Engineer: The surface this nanobody covers combines a helical face, neighbouring strands and a short loop on a nuclear transport factor 2 family protein from Nocardia.

The target is: MGATRTRELFQQHLEYWKVGDLDGLMKDFHPDAFMISGTGVIKGLDNIRDFYAYVFEKVLPADVRAGLVFDKQQYEGDAVFSEWSGPGIVYAADTMVVRDNLKWCETFAAVYATGA

The starting nanobody is: DVQLVESGGGLVNPGGSLRLSCAASGRISDDYFMGWFRQAPGKEREFVVAISWRGMKIDAVSLEGRFTISRDNAKNTVYLQINSLRPEDTAVYYCASIDFGDLFTLNVDSPDSYWGQGTLVTVSS

Modelled complex:
Amino acid sequence: MGATRTRELFQQHLEYWKVGDLDGLMKDFHPDAFMISGTGVIKGLDNIRDFYAYVFEKVLPADVRAGLVFDKQQYEGDAVFSEWSGPGIVYAADTMVVRDNLKWCETFAAVYATGA
Amino acid sequence: DVQLVESGGGLVNPGGSLRLSCAASGRISDDYFMGWFRQAPGKEREFVVAISWRGMKIDAVSLEGRFTISRDNAKNTVYLQINSLRPEDTAVYYCASIDFGDLFTLNVDSPDSYWGQGTLVTVSS
């Protein structure tokens, strides 16, 4: 698969993230996709879509998204590691893994500002 | 505001199954999850599984798929199917209604969350 496809998918993913385009974000997810965080696992496209919808509505509305900073992206084969921060978020990191030329697995973790 | 009532706990043999129910009275917002936590004797309460009003599911990684949540919005009820029960699953199981942010930070003491009184599941050894 190579880093070129991984870079294309993740850069497109970030652009849809920045504008809050849920339909665009869900484009090119693997049918068996899942997400993992410290709380647990989110499996399947309907669940992933609902997760992002909640995030855009309650966690990262447009005014918060305007302040996000995407600090670093590191690519290796079918994987990318990304660091970011923003209002109320001290540090966040995501890993995206590509399978069959589609976004297959995403992990995420964040450190939130205390007293928020 | 909201009251949560669990049922279905009891004594089971290892390898058995149980189905827990949690009925909610009152309105639960569509940005809240209903779900299950458990607390074994001498241990901290731990997250098991949750489901949103729209059916989004979150499962604790350590449970190996043995726990399945479902939701009946018309009855304001969630169900927890527990399969292949093991002695370490012995705990009081608590139903909860908790918002998205509190769930993803495991802020279980939020004043906006609601908790049932718990139902005891005992797996004999």

Analyst: Every structure and binding outcome here comes from computed models of the complex, not from measurement. Numbering runs sequentially along each chain, without an antibody scheme. The binder's CDR2 lies along target Gly40 to Ile42 and reaches the helix, while CDR3 meets target Thr39, Phe51, Tyr54, Phe108 and Tyr112. Each mutant is built on the baseline, the best binder so far, and compared with it.

Engineer: Binder Gly101 grazes target Tyr54, and binder Leu103 rests on target Thr39 with a backbone hydrogen bond. What do p.Gly101Val and p.Leu103Phe do to binding?

Analyst: They enhance predicted binding, and both enter the baseline. Phe103 keeps the same contacts, Val101 brushes target Lys58 and Val59, and binder Ser52 gains a hydrogen bond to target Tyr54. Extra hydrophobic bulk may help seat CDR3, though neither edit can take the credit alone.

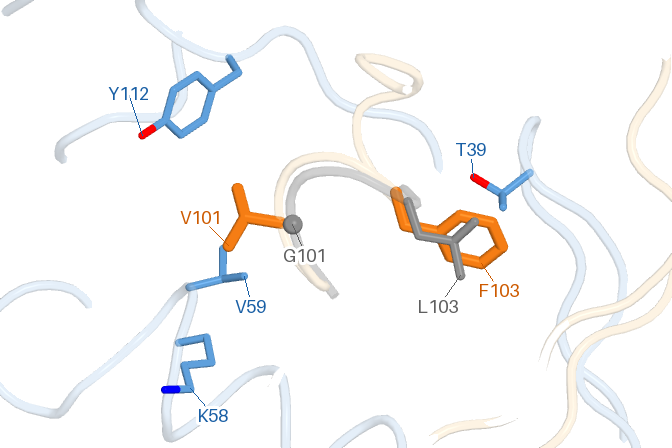
Edits p.Leu103Phe and p.Gly101Val, with old side chains gray, new ones orange, and target Thr39, Lys58, Val59 and Tyr112 blue. In every panel, a dashed line is a polar contact in that particular model; a bond that most other predictions lack is treated as absent in the text.

Engineer: Binder Asp30 hydrogen-bonds to target Tyr54, binder Asp31 pairs with target Lys58, and binder Phe104 touches target Thr39, Ile42, Phe51 and Phe108. Do p.Asp30Leu, p.Asp31Glu and p.Phe104Leu loosen the hold?

Analyst: Yes, the modelled hold is reduced. Leu30 loses the hydrogen bond, Glu31 keeps the salt bridge but approaches target Glu57, and Leu104 no longer reaches target Ile42. Charge repulsion and thinner packing could both contribute.

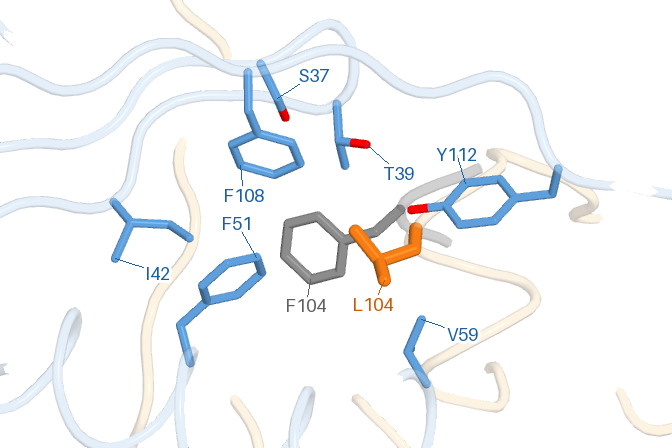
Edit p.Phe104Leu among target Thr39, Ile42, Phe51 and Phe108.

Engineer: What would you anticipate from p.Asp31Tyr, p.Arg54Phe and p.Ile58Arg? Binder Asp31 has its salt bridge, Arg54 skims target Asp50 and Tyr54, and binder Ile58 covers target Thr39 to Ile42.

Analyst: A steep predicted decline. No reliable pose emerges, so contacts cannot explain it. A long, charged arginine may be hard to accommodate against that strand.

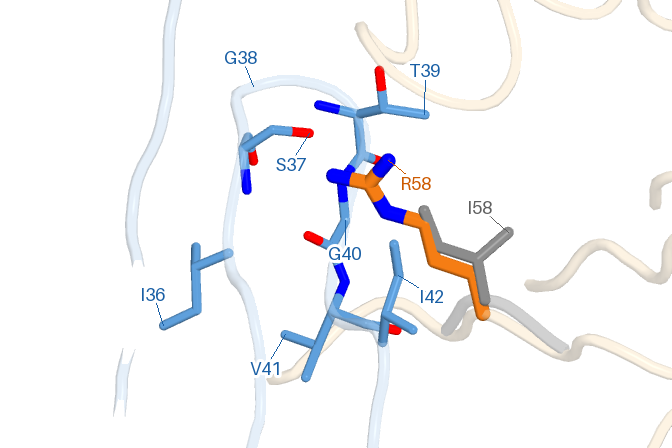
Edit p.Ile58Arg, laid onto the earlier design's pose, beside target Thr39, Gly40, Val41 and Ile42.

Engineer: Binder Lys57 makes a backbone hydrogen bond to target Asn47, binder Ile58 lines the strand, and binder Leu106 touches target Gly38 and Thr39. With p.Lys57Thr, p.Ile58Val and p.Leu106Gln, stronger or weaker?

Analyst: Stronger in the prediction, so all three carry forward. Thr57 adds another hydrogen bond to target Asn47, Val58 packs only against target Gly40, and Gln106 keeps the loop contacts. Binder Asp30 takes over the salt bridge from Asp31, and binder Arg54 pairs with target Glu57. The added polar contacts may explain the gain.

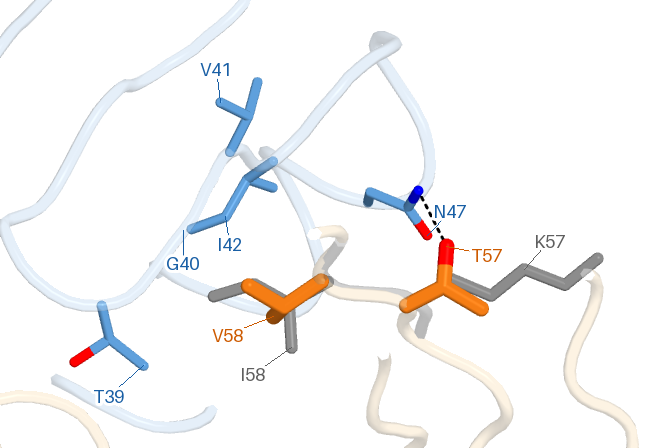
Edits p.Ile58Val and p.Lys57Thr near target Gly40, Val41, Ile42 and Asn47.

Engineer: Binder Phe100 sits against target Phe51, Tyr54, Val55 and Val59, and binder Gln106 against the short loop. Explain the effect of p.Phe100Tyr with p.Gln106Ser.

Analyst: They greatly impair computed binding. Tyr100 retains only target Tyr54, although Ser106 hydrogen-bonds to target Thr39. The hydrophobic patch probably accommodates a ring hydroxyl poorly, since burying one without a partner is costly.

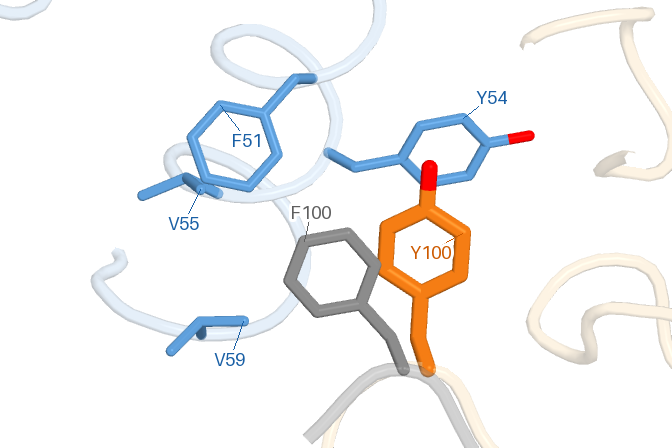
Edit p.Phe100Tyr against target Phe51, Tyr54, Val55 and Val59.

Engineer: Do p.Asp30Phe and p.Phe100Met reduce the hold? Binder Asp30 bonds to target Tyr54 and Lys58, while Phe100 covers that helical patch.

Analyst: Yes, the predicted hold is weaker. Phe30 merely brushes target Lys58, Met100 touches only target Tyr54, and binder Phe104 loses target Ser37 and Phe108. A flexible chain may support CDR3 less well than a flat ring.

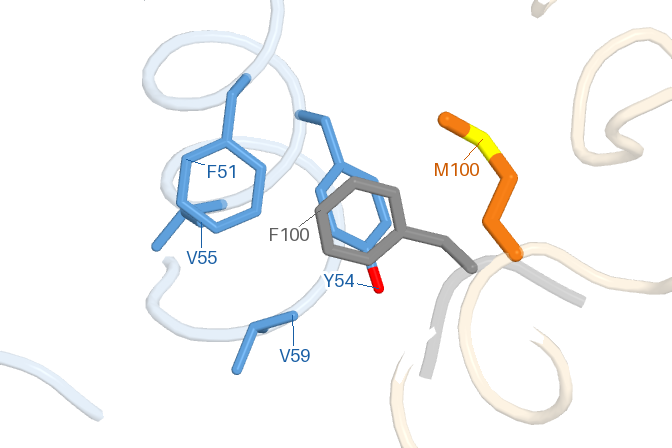
Edit p.Phe100Met facing target Phe51, Tyr54, Val55 and Val59.

Engineer: Binder Ser52 hydrogen-bonds to target Tyr54, binder Arg54 pairs with target Glu57, and Phe100 is on its patch. What follows from p.Ser52Ile, p.Arg54Phe and p.Phe100Tyr?

Analyst: A large decline in modelled binding. Both polar links disappear. Binder Phe54 settles against target Asp50 and Tyr54, but Tyr100 misses target Phe51 and Val55. The hydroxyl is again a suspect, though not the only one.

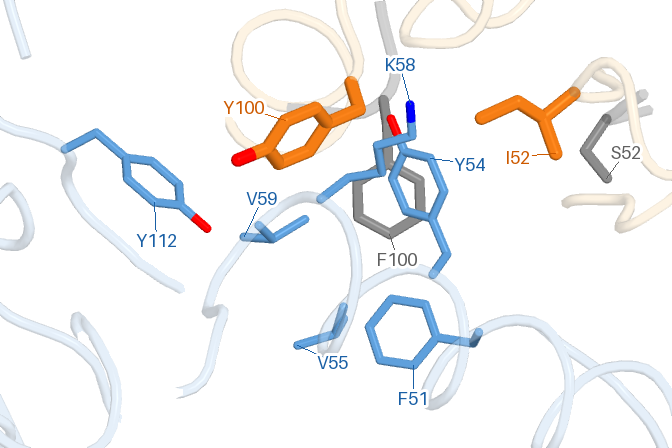
Edits p.Phe100Tyr and p.Ser52Ile near target Phe51, Tyr54, Val55 and Val59.

Engineer: Stronger or weaker with p.Asp31Ser and p.Phe100Ile? Binder Asp31 leans on target Lys58, beside the patch under Phe100.

Analyst: Weaker, by prediction. Ser31 hardly reaches that lysine, and Ile100 meets target Tyr54 and Lys58 while missing Phe51, Val55 and Val59. Hydrophobicity without the ring's shape seems insufficient.

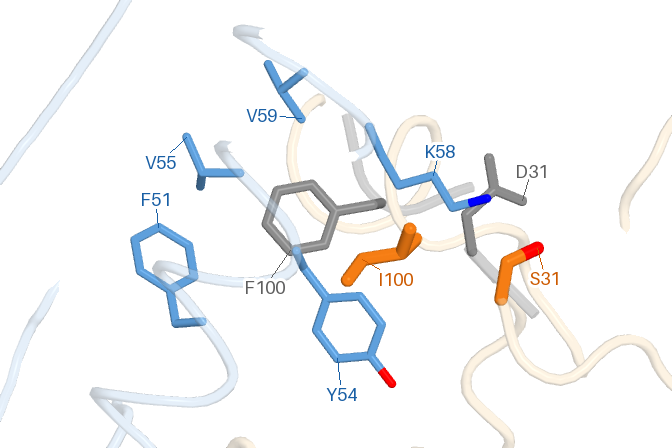
Edits p.Phe100Ile and p.Asp31Ser beside target Phe51, Tyr54 and Lys58.

Engineer: Binder Asp59 pairs backbones with target Val41, binder Phe104 contacts target Ser37, Ile42, Phe51 and Phe108, and binder Thr105 touches target Tyr112. What would p.Asp59Tyr, p.Phe104Ala and p.Thr105Tyr do, if anything?

Analyst: They are expected to weaken binding greatly. The backbone pairing survives and Tyr105 adds target Val59, but Ala104 trades all the ring's packing for a backbone hydrogen bond to target Thr39. Alanine probably leaves that space underfilled.

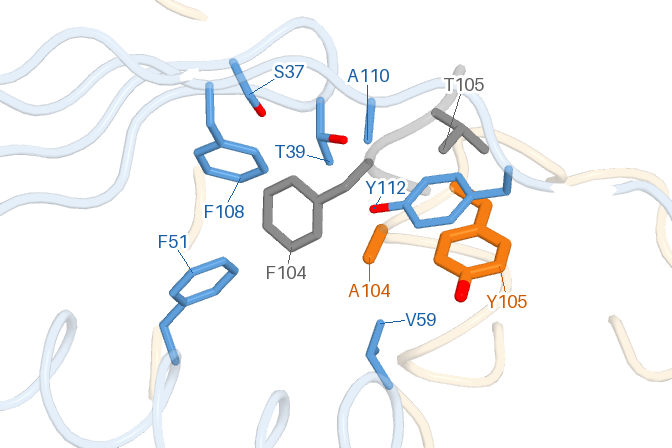
Edits p.Phe104Ala and p.Thr105Tyr among target Phe51, Val59, Phe108 and Tyr112.

Engineer: Binder Phe100 and Phe104 share target Phe51, and binder Phe103 rests on target Thr39. How do p.Phe100Tyr, p.Phe103Met and p.Phe104Asn affect binding?

Analyst: They severely impair predicted binding. This mutant has no dependable placement and thus no contacts to interpret. Adding polarity at two hydrophobic sites is a plausible cause.

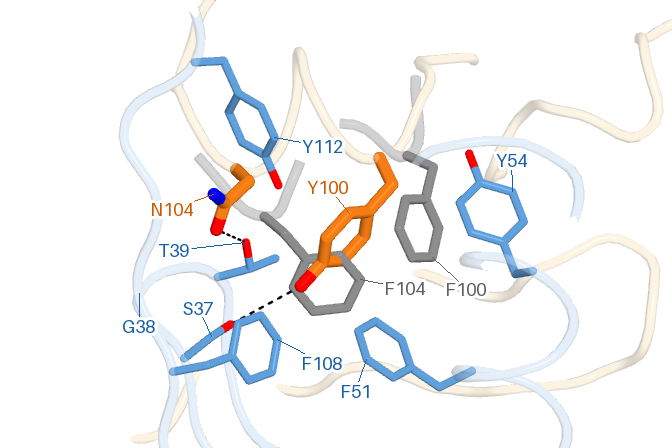
Edits p.Phe104Asn and p.Phe100Tyr with target Thr39, Phe51, Tyr54 and Phe108.

Engineer: Do p.Arg54Phe and p.Phe104Tyr lessen the hold? They replace the partner of target Glu57 and the ring spanning target Ser37, Ile42, Phe51 and Phe108.

Analyst: Yes, sharply, in the model. The salt bridge goes. Tyr104 hydrogen-bonds to target Thr39 and Tyr112 but leaves Ser37 and Ile42. The hydroxyl may reposition the ring, and the new bonds apparently fail to repay this mutant's losses.

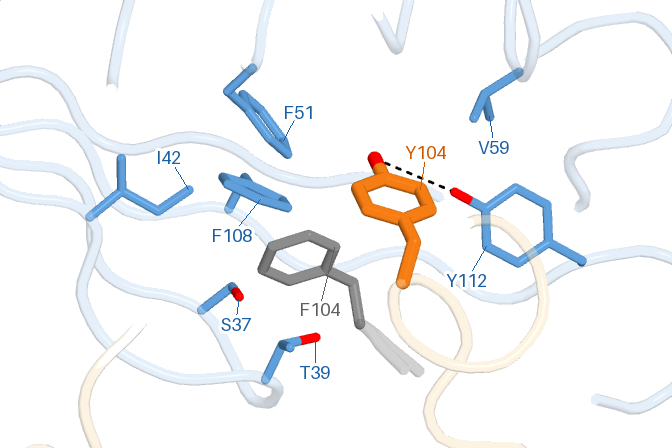
Edit p.Phe104Tyr among target Ser37, Ile42, Phe51, Phe108 and Tyr112.

Engineer: Binder Arg54 has that salt bridge, and binder Val58 touches target Gly40. What do you anticipate from p.Arg54Leu and p.Val58Thr?

Analyst: A large computed decline. Leu54 only grazes target Tyr54, while Thr58 hydrogen-bonds to the backbone of target Val41. Binder Phe103 loses its hydrogen bond and Phe104 some packing, so these CDR2 edits may disturb how CDR3 sits.

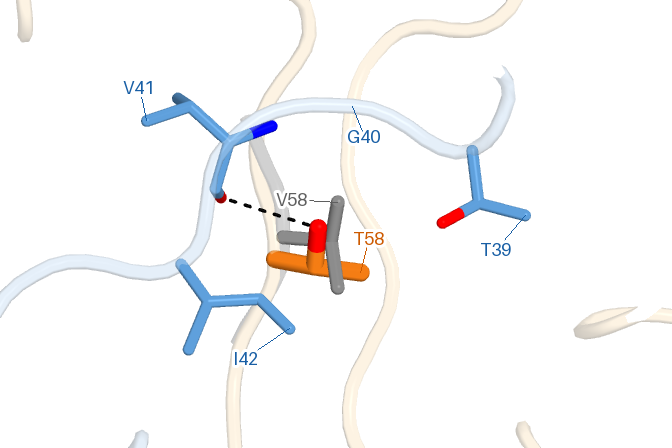
Edit p.Val58Thr alongside target Thr39, Gly40, Val41 and Ile42.

Engineer: Binder Asp30 bonds to target Tyr54 and Lys58, binder Arg54 pairs with target Glu57, and binder Asp102 has no lasting contact. Stronger or weaker with p.Asp30Glu, p.Arg54Tyr and p.Asp102Lys?

Analyst: Stronger, as predicted binding goes, and this mutant becomes the baseline. Glu30 and Lys102 make no persistent contact, and binder Tyr54 just skims target Asp50 and Tyr54. Binder Asp31 regains its salt bridge and framework Phe47 gains target Gly40, but other contacts vanish. The contacts do not clearly explain the improvement.

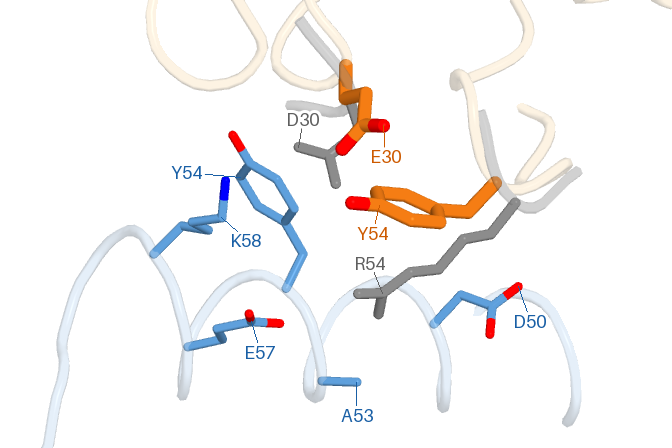
Edits p.Arg54Tyr and p.Asp30Glu near target Asp50, Tyr54, Glu57 and Lys58.

Engineer: Binder Met56 spans target Ile42, Asn47, Asp50 and Phe51, the last also touched by binder Phe100 and Phe104. What do you expect of p.Met56Val, p.Phe100Val and p.Phe104Ile?

Analyst: Weaker predicted binding, with a shifted pose. Val56 loses target Ile42 and Asn47, Val100 keeps only target Tyr54, and Ile104 misses target Phe108. These shorter, branched side chains probably lack the reach of the originals.

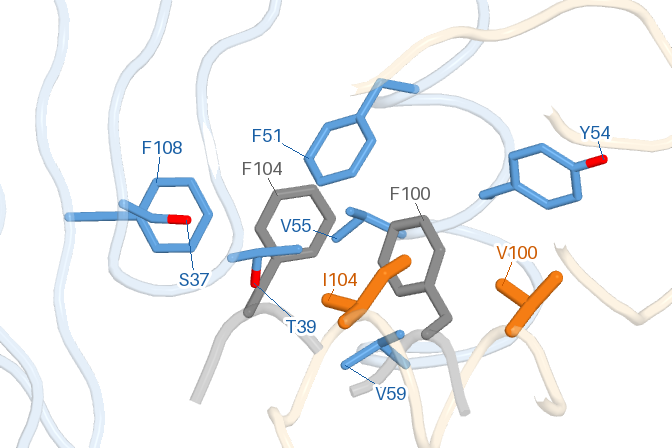
Edits p.Phe104Ile and p.Phe100Val against target Phe51, Tyr54, Val59 and Phe108.

Engineer: Explain what p.Met56Asn and p.Phe100Val do. Binder Met56 bridges strand and helix, and Phe100 now touches target Phe51, Tyr54 and Val59.

Analyst: They strongly impair modelled binding. Asn56 keeps the target's polar Asn47 and Asp50 but loses Ile42 and Phe51, while Val100 meets only target Tyr54 and Lys58. Withdrawing two side chains from target Phe51 is likely costly.

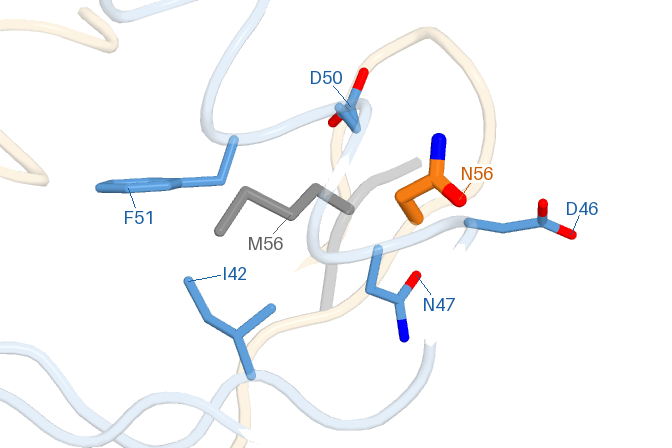
Edit p.Met56Asn beside target Ile42, Asn47, Asp50 and Phe51.

Engineer: Binder Phe103 lies on target Thr39, and binder Phe104 reaches target Phe51 and Phe108. Is the hold reduced by p.Phe103Val and p.Phe104Tyr?

Analyst: Yes, the predicted hold drops greatly, with no trustworthy pose to inspect. That fits a poorly tolerated hydroxyl at binder position 104, although losing the neighbouring ring could matter too.

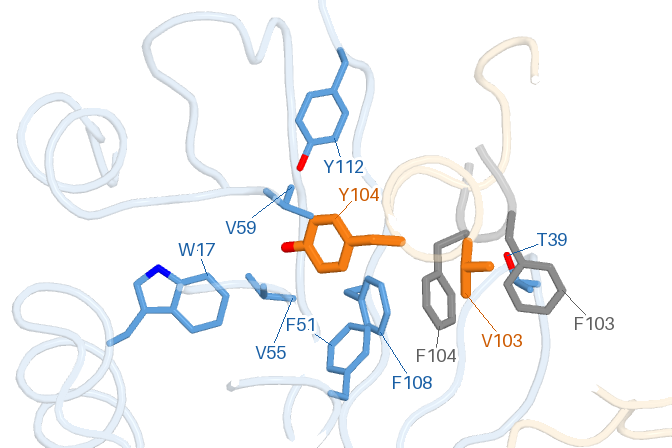
Edits p.Phe104Tyr and p.Phe103Val with target Thr39, Phe51, Phe108 and Tyr112.

Engineer: Binder Tyr54 skims the helix, Phe100 presses against it, and Phe103 covers target Thr39. What outcome would p.Tyr54Arg, p.Phe100Gly and p.Phe103Ser bring?

Analyst: A large predicted decline, and the binder cannot be placed reliably. Earlier baselines carry Arg54, so removal of the two CDR3 rings is the likelier cause.

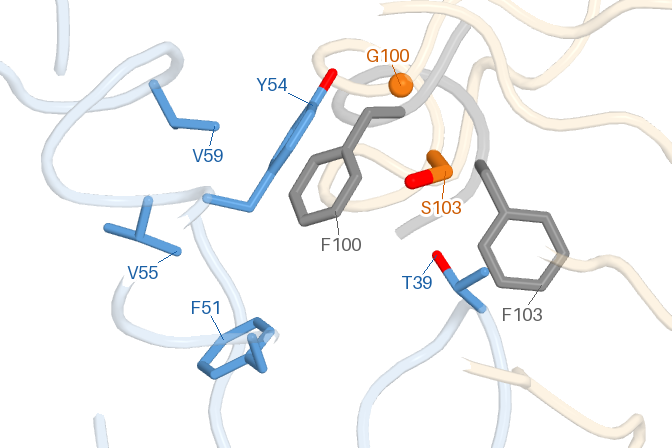
Edits p.Phe100Gly and p.Phe103Ser with target Thr39, Phe51, Tyr54 and Val59.

Engineer: Binder Val101 touches target Val59 and Tyr112, binder Phe103 target Thr39, and binder Thr105 target Tyr112. Stronger or weaker with p.Val101Thr, p.Phe103Leu and p.Thr105Ser?

Analyst: Much weaker in the model. Leu103 preserves its contacts, but Thr101 loses target Val59 and Ser105 has no stable contact. Small nonpolar contacts around target Tyr112 may matter considerably, though the edits cannot be separated.

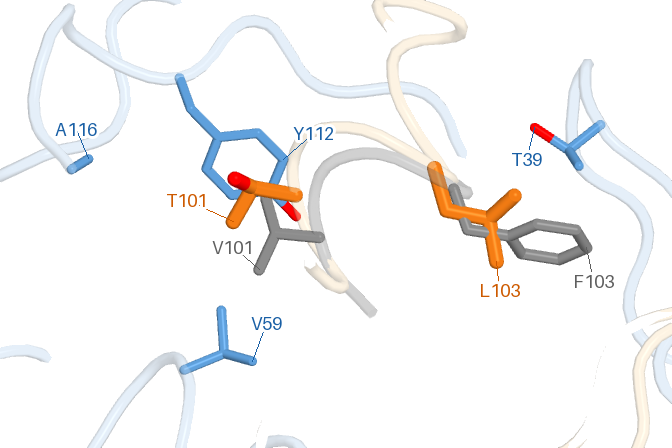
Edits p.Val101Thr and p.Phe103Leu near target Thr39, Val59 and Tyr112.

Engineer: Which design comes out best overall?

Analyst: The baseline carrying p.Asp30Glu, p.Arg54Tyr, p.Lys57Thr, p.Ile58Val, p.Gly101Val, p.Asp102Lys, p.Leu103Phe and p.Leu106Gln. Its predicted binding is far better than the starting nanobody's, and its interface is modelled with confidence.

Its sequence is: DVQLVESGGGLVNPGGSLRLSCAASGRISEDYFMGWFRQAPGKEREFVVAISWYGMTVDAVSLEGRFTISRDNAKNTVYLQINSLRPEDTAVYYCASIDFVKFFTQNVDSPDSYWGQGTLVTVSS

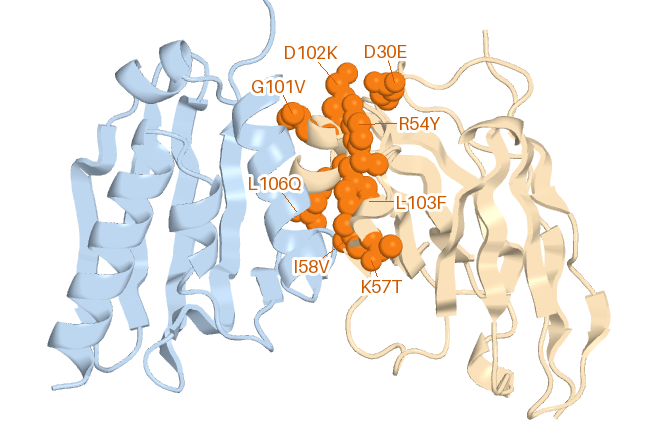
The whole final complex, with the target pale blue, the binder pale orange and side chains that differ from the start as orange spheres.

Engineer: What does this target want from a binder?

Analyst: The predictions favor a hydrophobic centre around target Phe51, covered by binder Phe100, Phe104 and the long side chain of Met56. Every mutant replacing one of these fares worse, though always alongside other edits. The favored CDR3 also has Phe103 on target Thr39, with Val101 and Thr105 against target Tyr112.

In CDR2, they favor Thr57 hydrogen-bonding to target Asn47, a compact nonpolar Val58 along the strand, and backbone pairing between binder Asp59 and target Val41. At the rim, binder Asp31 pairs with target Lys58, but that salt bridge also appears in poor mutants and does not rescue them.

The models argue against shrinking the central rings or giving them hydroxyls, putting polar or charged side chains at binder positions 56 and 58, and trading hydrophobic packing for an extra hydrogen bond.